This site posed a mixed chemical problem: a binder had to cover small residues and aromatic rings on a helical surface while accommodating the lysines and arginines around them. The target was a transposase-like protein from Burkholderiales, possibly a single domain of it. All structures and outcomes here came from computation, not from experiment.

Target sequence: MNATTVAVDLAKSVFQVAEADAQGRITNSHRLTRTQFERFFANRQVDRVVMEACGSAHHWARSLTGRGLPVRLLPPAHVRRYCLRNKTDAADCAALLEAHRNPKIRDVRIKSVEQQAL

The starting minibinder, 69 residues long: DLWDEALDIYYDYEDELGQLETAEQALRMYRIVRRRNPGLSPDLREVVRLMFAMEVEDLAAEEAEEAAQ

This is the structural model for those sequences.
Amino acid sequence: MNATTVAVDLAKSVFQVAEADAQGRITNSHRLTRTQFERFFANRQVDRVVMEACGSAHHWARSLTGRGLPVRLLPPAHVRRYCLRNKTDAADCAALLEAHRNPKIRDVRIKSVEQQAL
Amino acid sequence: DLWDEALDIYYDYEDELGQLETAEQALRMYRIVRRRNPGLSPDLREVVRLMFAMEVEDLAAEEAEEAAQ
Repeated sequence: MNATTVAVDLAKSVFQVAEADAQGRITNSHRLTRTQFERFFANRQVDRVVMEACGSAHHWARSLTGRGLPVRLLPPAHVRRYCLRNKTDAADCAALLEAHRNPKIRDVRIKSVEQQAL
Repeated sequence: DLWDEALDIYYDYEDELGQLETAEQALRMYRIVRRRNPGLSPDLREVVRLMFAMEVEDLAAEEAEEAAQ
């Protein structure tokens, strides 16, 4: 178990998950179902989980932080700057890892259900 | 689980959600999702609303940050 950062590209059916070492290099890639994703972090040493902020990401961030996993949400506009010219609806895990390593990018604050009164 | 059901609904529009770049686009998408899912229980409807509300808030904050530059 050598991953220090796990980048997650959230989707309905297939979660793209990339594990990266301390140098930010991808060491493993996975395509997981939702159930497999929920169980992925069991018995794993993970220093950080990184996801692009979106409506569903706040749910997953609350779930993972509730299990003791450190989660960072990144603003989509900043992550997009690291993507290779495609306009896919999900940030590439590589783009997430690159954005995560840029110290100038600020986190999106993980929101609680009570903080989202519209 | 209400969140599992809400996630299924939210992700049904995954292609269109991946193109949301402004708070206005996110609000427009929410209205479409509401119109296409009229039979939701009140609780499920609220969870779906909350997912879009979080996205709208994130995008609006990002837009305000960009406008201040």

Binder helix 1 laid W3, L7, Y10 and Y11 against the target around S56, H59 and W60, while D8 and D12 paired with target R34 and K12. Binder helix 3 ran past target G55, H58 and K111. Each candidate was made from the best design so far, the working design, and compared with it.

The first candidate, R31E with E55D, improved predicted binding. Binder position 31, in helix 2, had no steady target contact before or after. In helix 3, the shorter D55 kept the hydrogen bond to the target G55 backbone and the packing on C54, but no longer packed on G55. These contacts did not explain the gain. Both edits entered the working design.

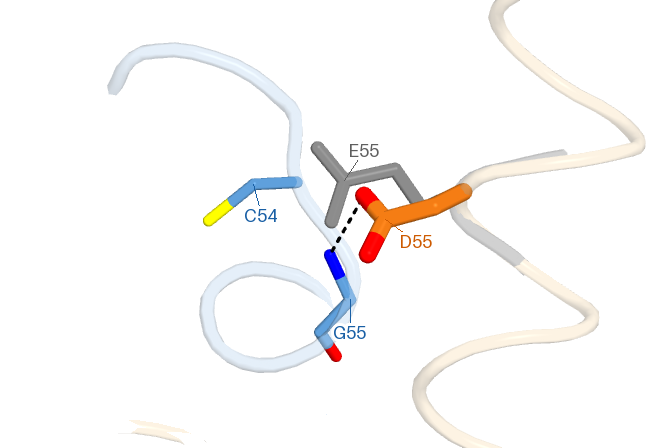
E55D beside target C54 and G55, with the old side chain gray, the new one orange and target residues blue. Here and below, any dashes link polar atoms that lie close in one sampled model; a bond that most other predictions lack is treated as absent in the text.

D8S with M51S was computed to be strongly unfavorable, and the binder could not be placed reliably. Binder D8 had formed a salt bridge with target R34, and M51 had rested on target G55. Serine offers neither the charge nor the nonpolar reach, so either loss could have mattered.

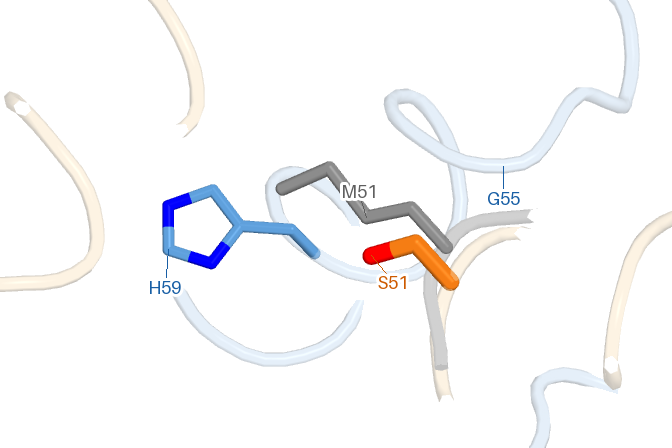
M51S laid onto the earlier pose, with target G55 and H59.

Y11R and R49K together underperformed badly in silico, and the pose changed. Binder Y11 had packed against target A11, K12 and S56 and hydrogen-bonded to S56 and W60, whereas arginine only grazed S13. In helix 3, K49 lay on target L118, where R49 had brushed Q116. Trading an aromatic ring for a positive charge near target K12 seemed the likelier cause.

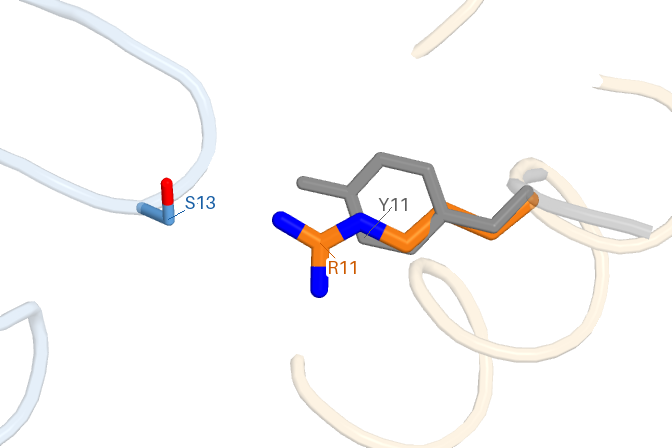
Y11R near target S13, with the old binder laid onto the new pose.

Predicted binding fell sharply with L50G and M51E. Binder L50 had only skimmed target V113, and glycine made no lasting contact. E51 hardly reached target G55, which methionine had covered, although binder E62 gained packing on target P75. Glycine may have weakened helix 3, and a carboxylate may have been a poor cover for G55.

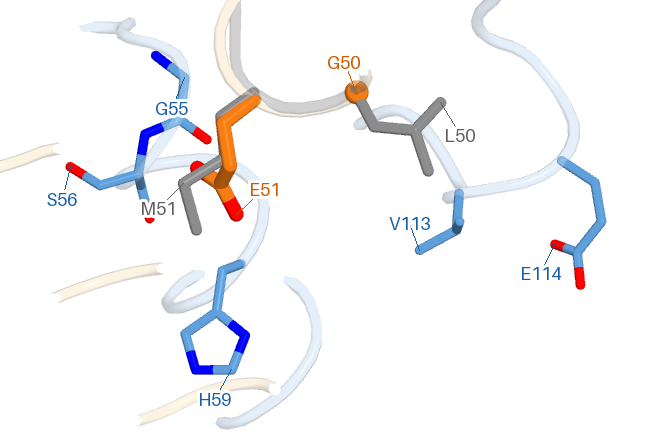
M51E and L50G with target G55, S56, H59, V113 and E114.

L7M with D12N left predicted binding essentially unchanged. The flexible methionine occupied leucine's place among target R34, S56, H59 and W60, and N12 replaced the salt bridge to target K12 with a hydrogen bond. Binder M51 and E62 picked up packing on target S56 and P75, respectively, while Y10 lost its packing on G55. Neither edit was kept.

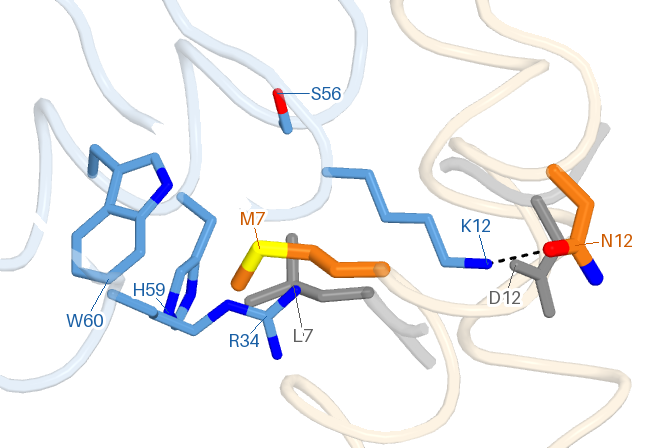
L7M and D12N with target K12, R34, S56, H59 and W60.

The candidate carrying Q19F and E57Y was computed to be highly unfavorable and gave no trustworthy pose. Binder Q19, in a loop, had hydrogen-bonded to target E52, and E57 had lain against target K111. Removing an acid beside that lysine may have been costly, but the two aromatic edits were not separated.

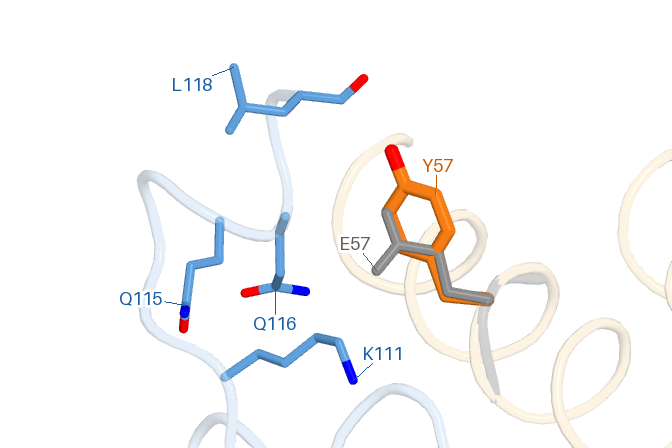
E57Y with target K111, Q115, Q116 and L118.

Y10F with Q19Y performed about level with the working design in silico. Binder F10 still packed on target G55 and S56 without the hydrogen bond to the G55 backbone. Y19 gave up the bond to target E52 and settled against P76 and R80. Both hydrogen bonds appeared dispensable, unless the new packing offset their loss.

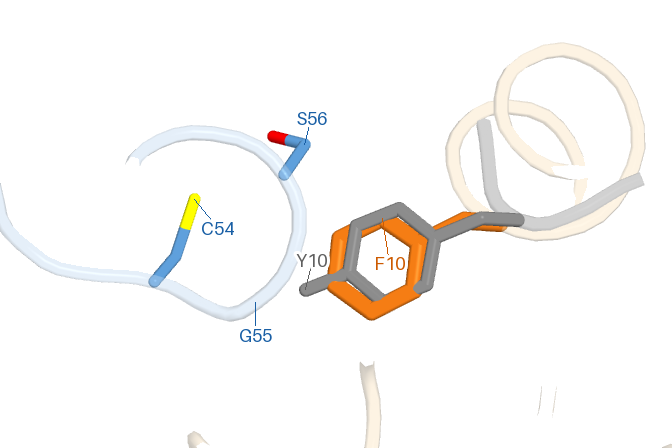
Y10F with target C54, G55 and S56.

D12F and L50F made no appreciable difference to predicted binding. Binder F12 lost the salt bridge and scarcely met target K12, while the larger F50 gained packing on target V113 and Q116. The changes may have cancelled, or both may have been minor.

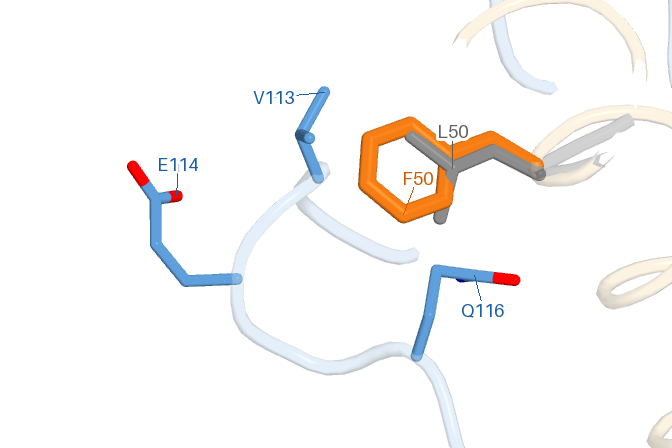
L50F with target V113, E114 and Q116.

With L7F and E46Q, predicted binding was reduced. Binder F7 touched the same target residues as leucine, but binder D4 lost its backbone hydrogen bond with target R34. Position 46 in helix 3 stayed clear of the target. The bulky phenyl ring may have nudged helix 1, though its effect was not isolated.

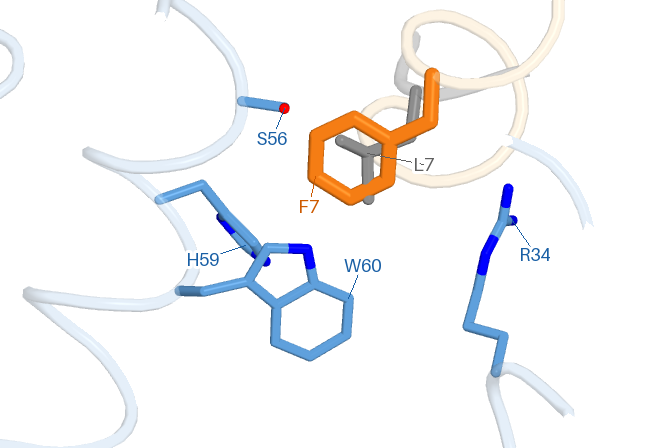
L7F among target R34, S56, H59 and W60.

Y11L with M54L underperformed in silico. Binder L11 retained only the packing on target K12 and could not hydrogen-bond to S56 or W60. L54 kept methionine's contacts with target H58 and K111 and added Q116, and binder E14 reached target A11. The contacts pointed to the missing tyrosine as the main cost.

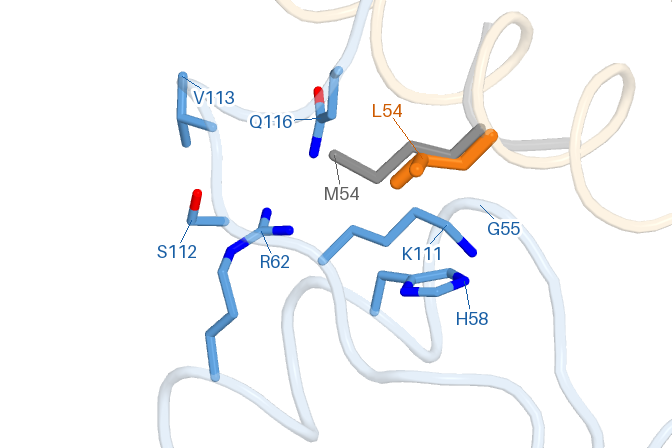
M54L with nearby target residues, including H58, K111 and Q116.

Combining R49L and D58N greatly reduced predicted binding and left the pose uncertain. Binder R49 had been only in glancing contact with target Q116, but D58 had hydrogen-bonded to target H58 and formed a salt bridge with K111. Asparagine has a similar shape without the charge, which suggested that the ion pair mattered, although R49L may have contributed.

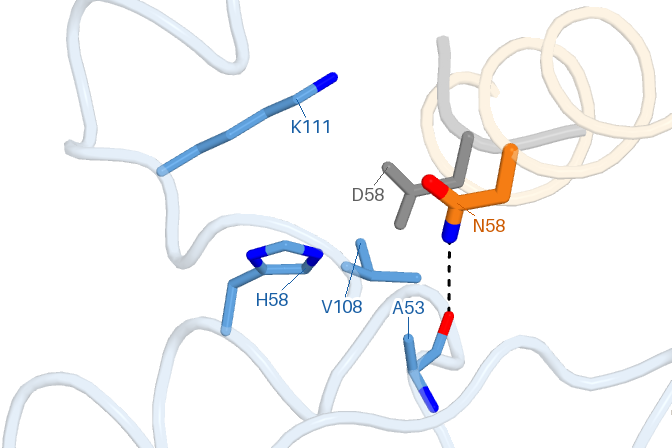
D58N with target A53, H58, V108 and K111.

L7M returned alongside D43E, and the pair was computed to be neutral. Methionine again preserved leucine's contacts, while binder M51 gained packing on target S56 and Y10 lost it on G55. Neither acid at binder position 43, in helix 3, engaged the target.

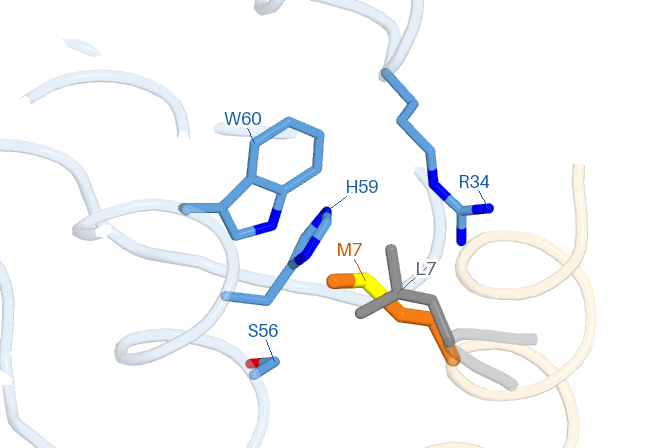
L7M with target R34, S56, H59 and W60.

Pairing L7M with E62Q also left predicted binding about the same. M7 sat as before. Binder Q62 lost glutamate's hydrogen bond to the target A77 backbone and only skirted P75 and A77, so that bond seemed to add little.

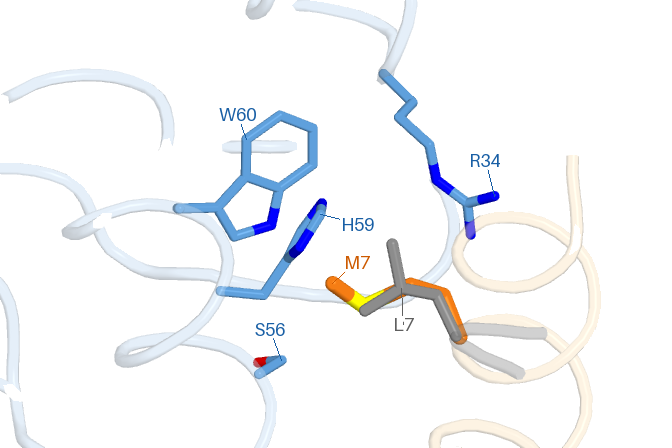
L7M beside target R34, S56, H59 and W60.

L20P with binder R34M outperformed the working design in silico by a wide margin. Neither position, 20 in a loop or 34 in helix 2, held a steady target contact before or after, so direct contacts offered no explanation. Proline may have stiffened the loop, and losing an arginine may have suited the binder's fold or the basic target surface. Both edits were carried into the working design.

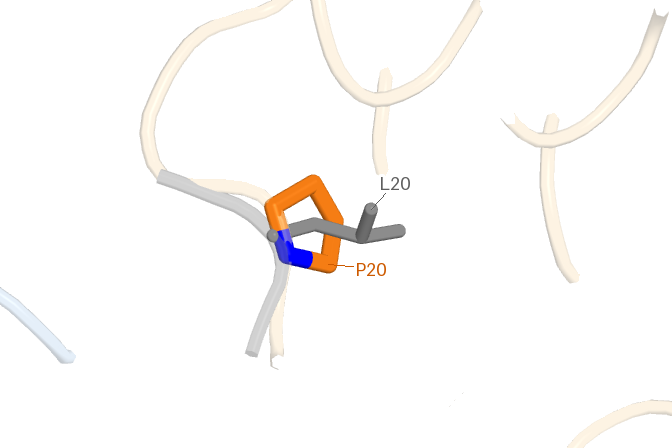
L20P, with no target residue close enough to be drawn.

Y11F with M54L was computed to be very unfavorable. Binder F11 packed on target L10, A11, K12 and S56 but lacked the hydroxyl that had bonded to S56 and W60. L54 kept target H58 and K111, exchanging R62 for G55 and Q116. Binder Q19 gained hydrogen bonds to target E52 and R80, but W3, L7 and Y10 lost packing on target V113, H59 and G55, respectively. The hydroxyl may have held helix 1 in register, though M54L could have shared the blame.

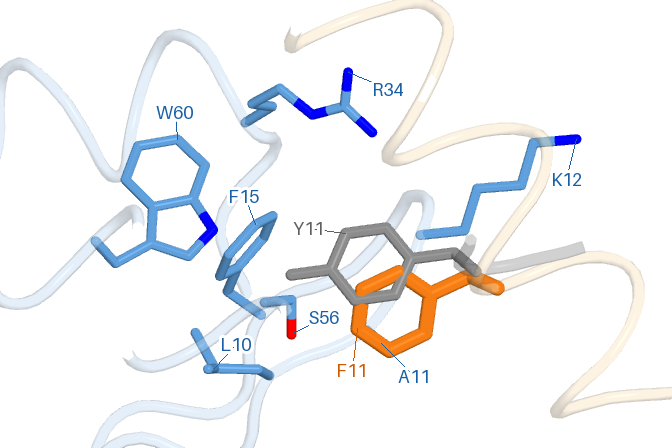
Y11F with nearby target residues, including K12, S56 and W60.

Predicted binding was roughly unchanged by L7H and L50I. Binder H7 packed on target K12, F15 and W60 and hydrogen-bonded to S56, W60 and the backbone of A11 and K12. I50 touched target V113 more lightly than leucine had. Binder D4 lost its backbone hydrogen bond with target R34, and Y10 shifted from target G55 toward C54. The new polar bonds may simply have balanced these losses, and the edits were not adopted.

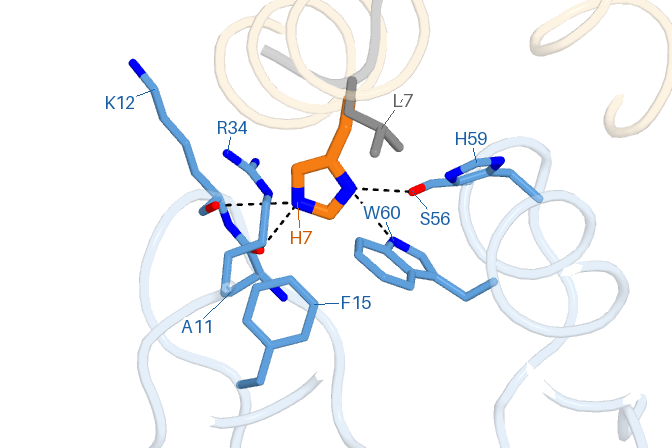
L7H with nearby target residues, including A11, K12, F15, S56 and W60.

The best design overall carried L20P, R31E, R34M and E55D. It far outperformed the start in silico, and its interface was modelled with confidence.

Final sequence: DLWDEALDIYYDYEDELGQPETAEQALRMYEIVMRRNPGLSPDLREVVRLMFAMDVEDLAAEEAEEAAQ

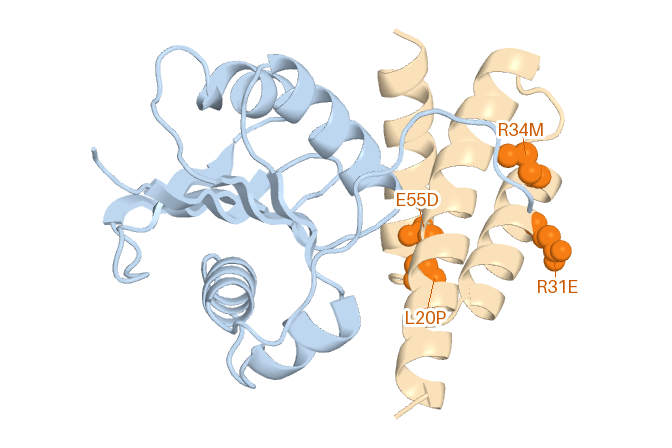
The final complex, with the target pale blue, the binder pale orange and side chains that differ from the start as orange spheres.

On this target, the predictions favored a tyrosine at binder position 11, its ring against target A11 and K12 and its hydroxyl bonded to S56 and W60. Around it they favored an aromatic ring at 10, leucine or methionine at 7 (histidine was also tolerated), and methionines at 51 and 54 over target G55 and H58. W3, never edited, covered target H59 and V113. Acids were preferred at binder 8, facing target R34, and at 57 and 58, facing K111. Binder positions 12 and 62 were more forgiving, as was 50 provided it stayed large and hydrophobic.

The predictions argued against replacing Y11, putting small polar or acidic residues at 51, placing phenylalanine at 7, or removing the acids at 8, 57 and 58, though each of these readings rested on paired edits. The largest computed gain came from P20 and M34 together, so binder positions away from the interface also deserved attention.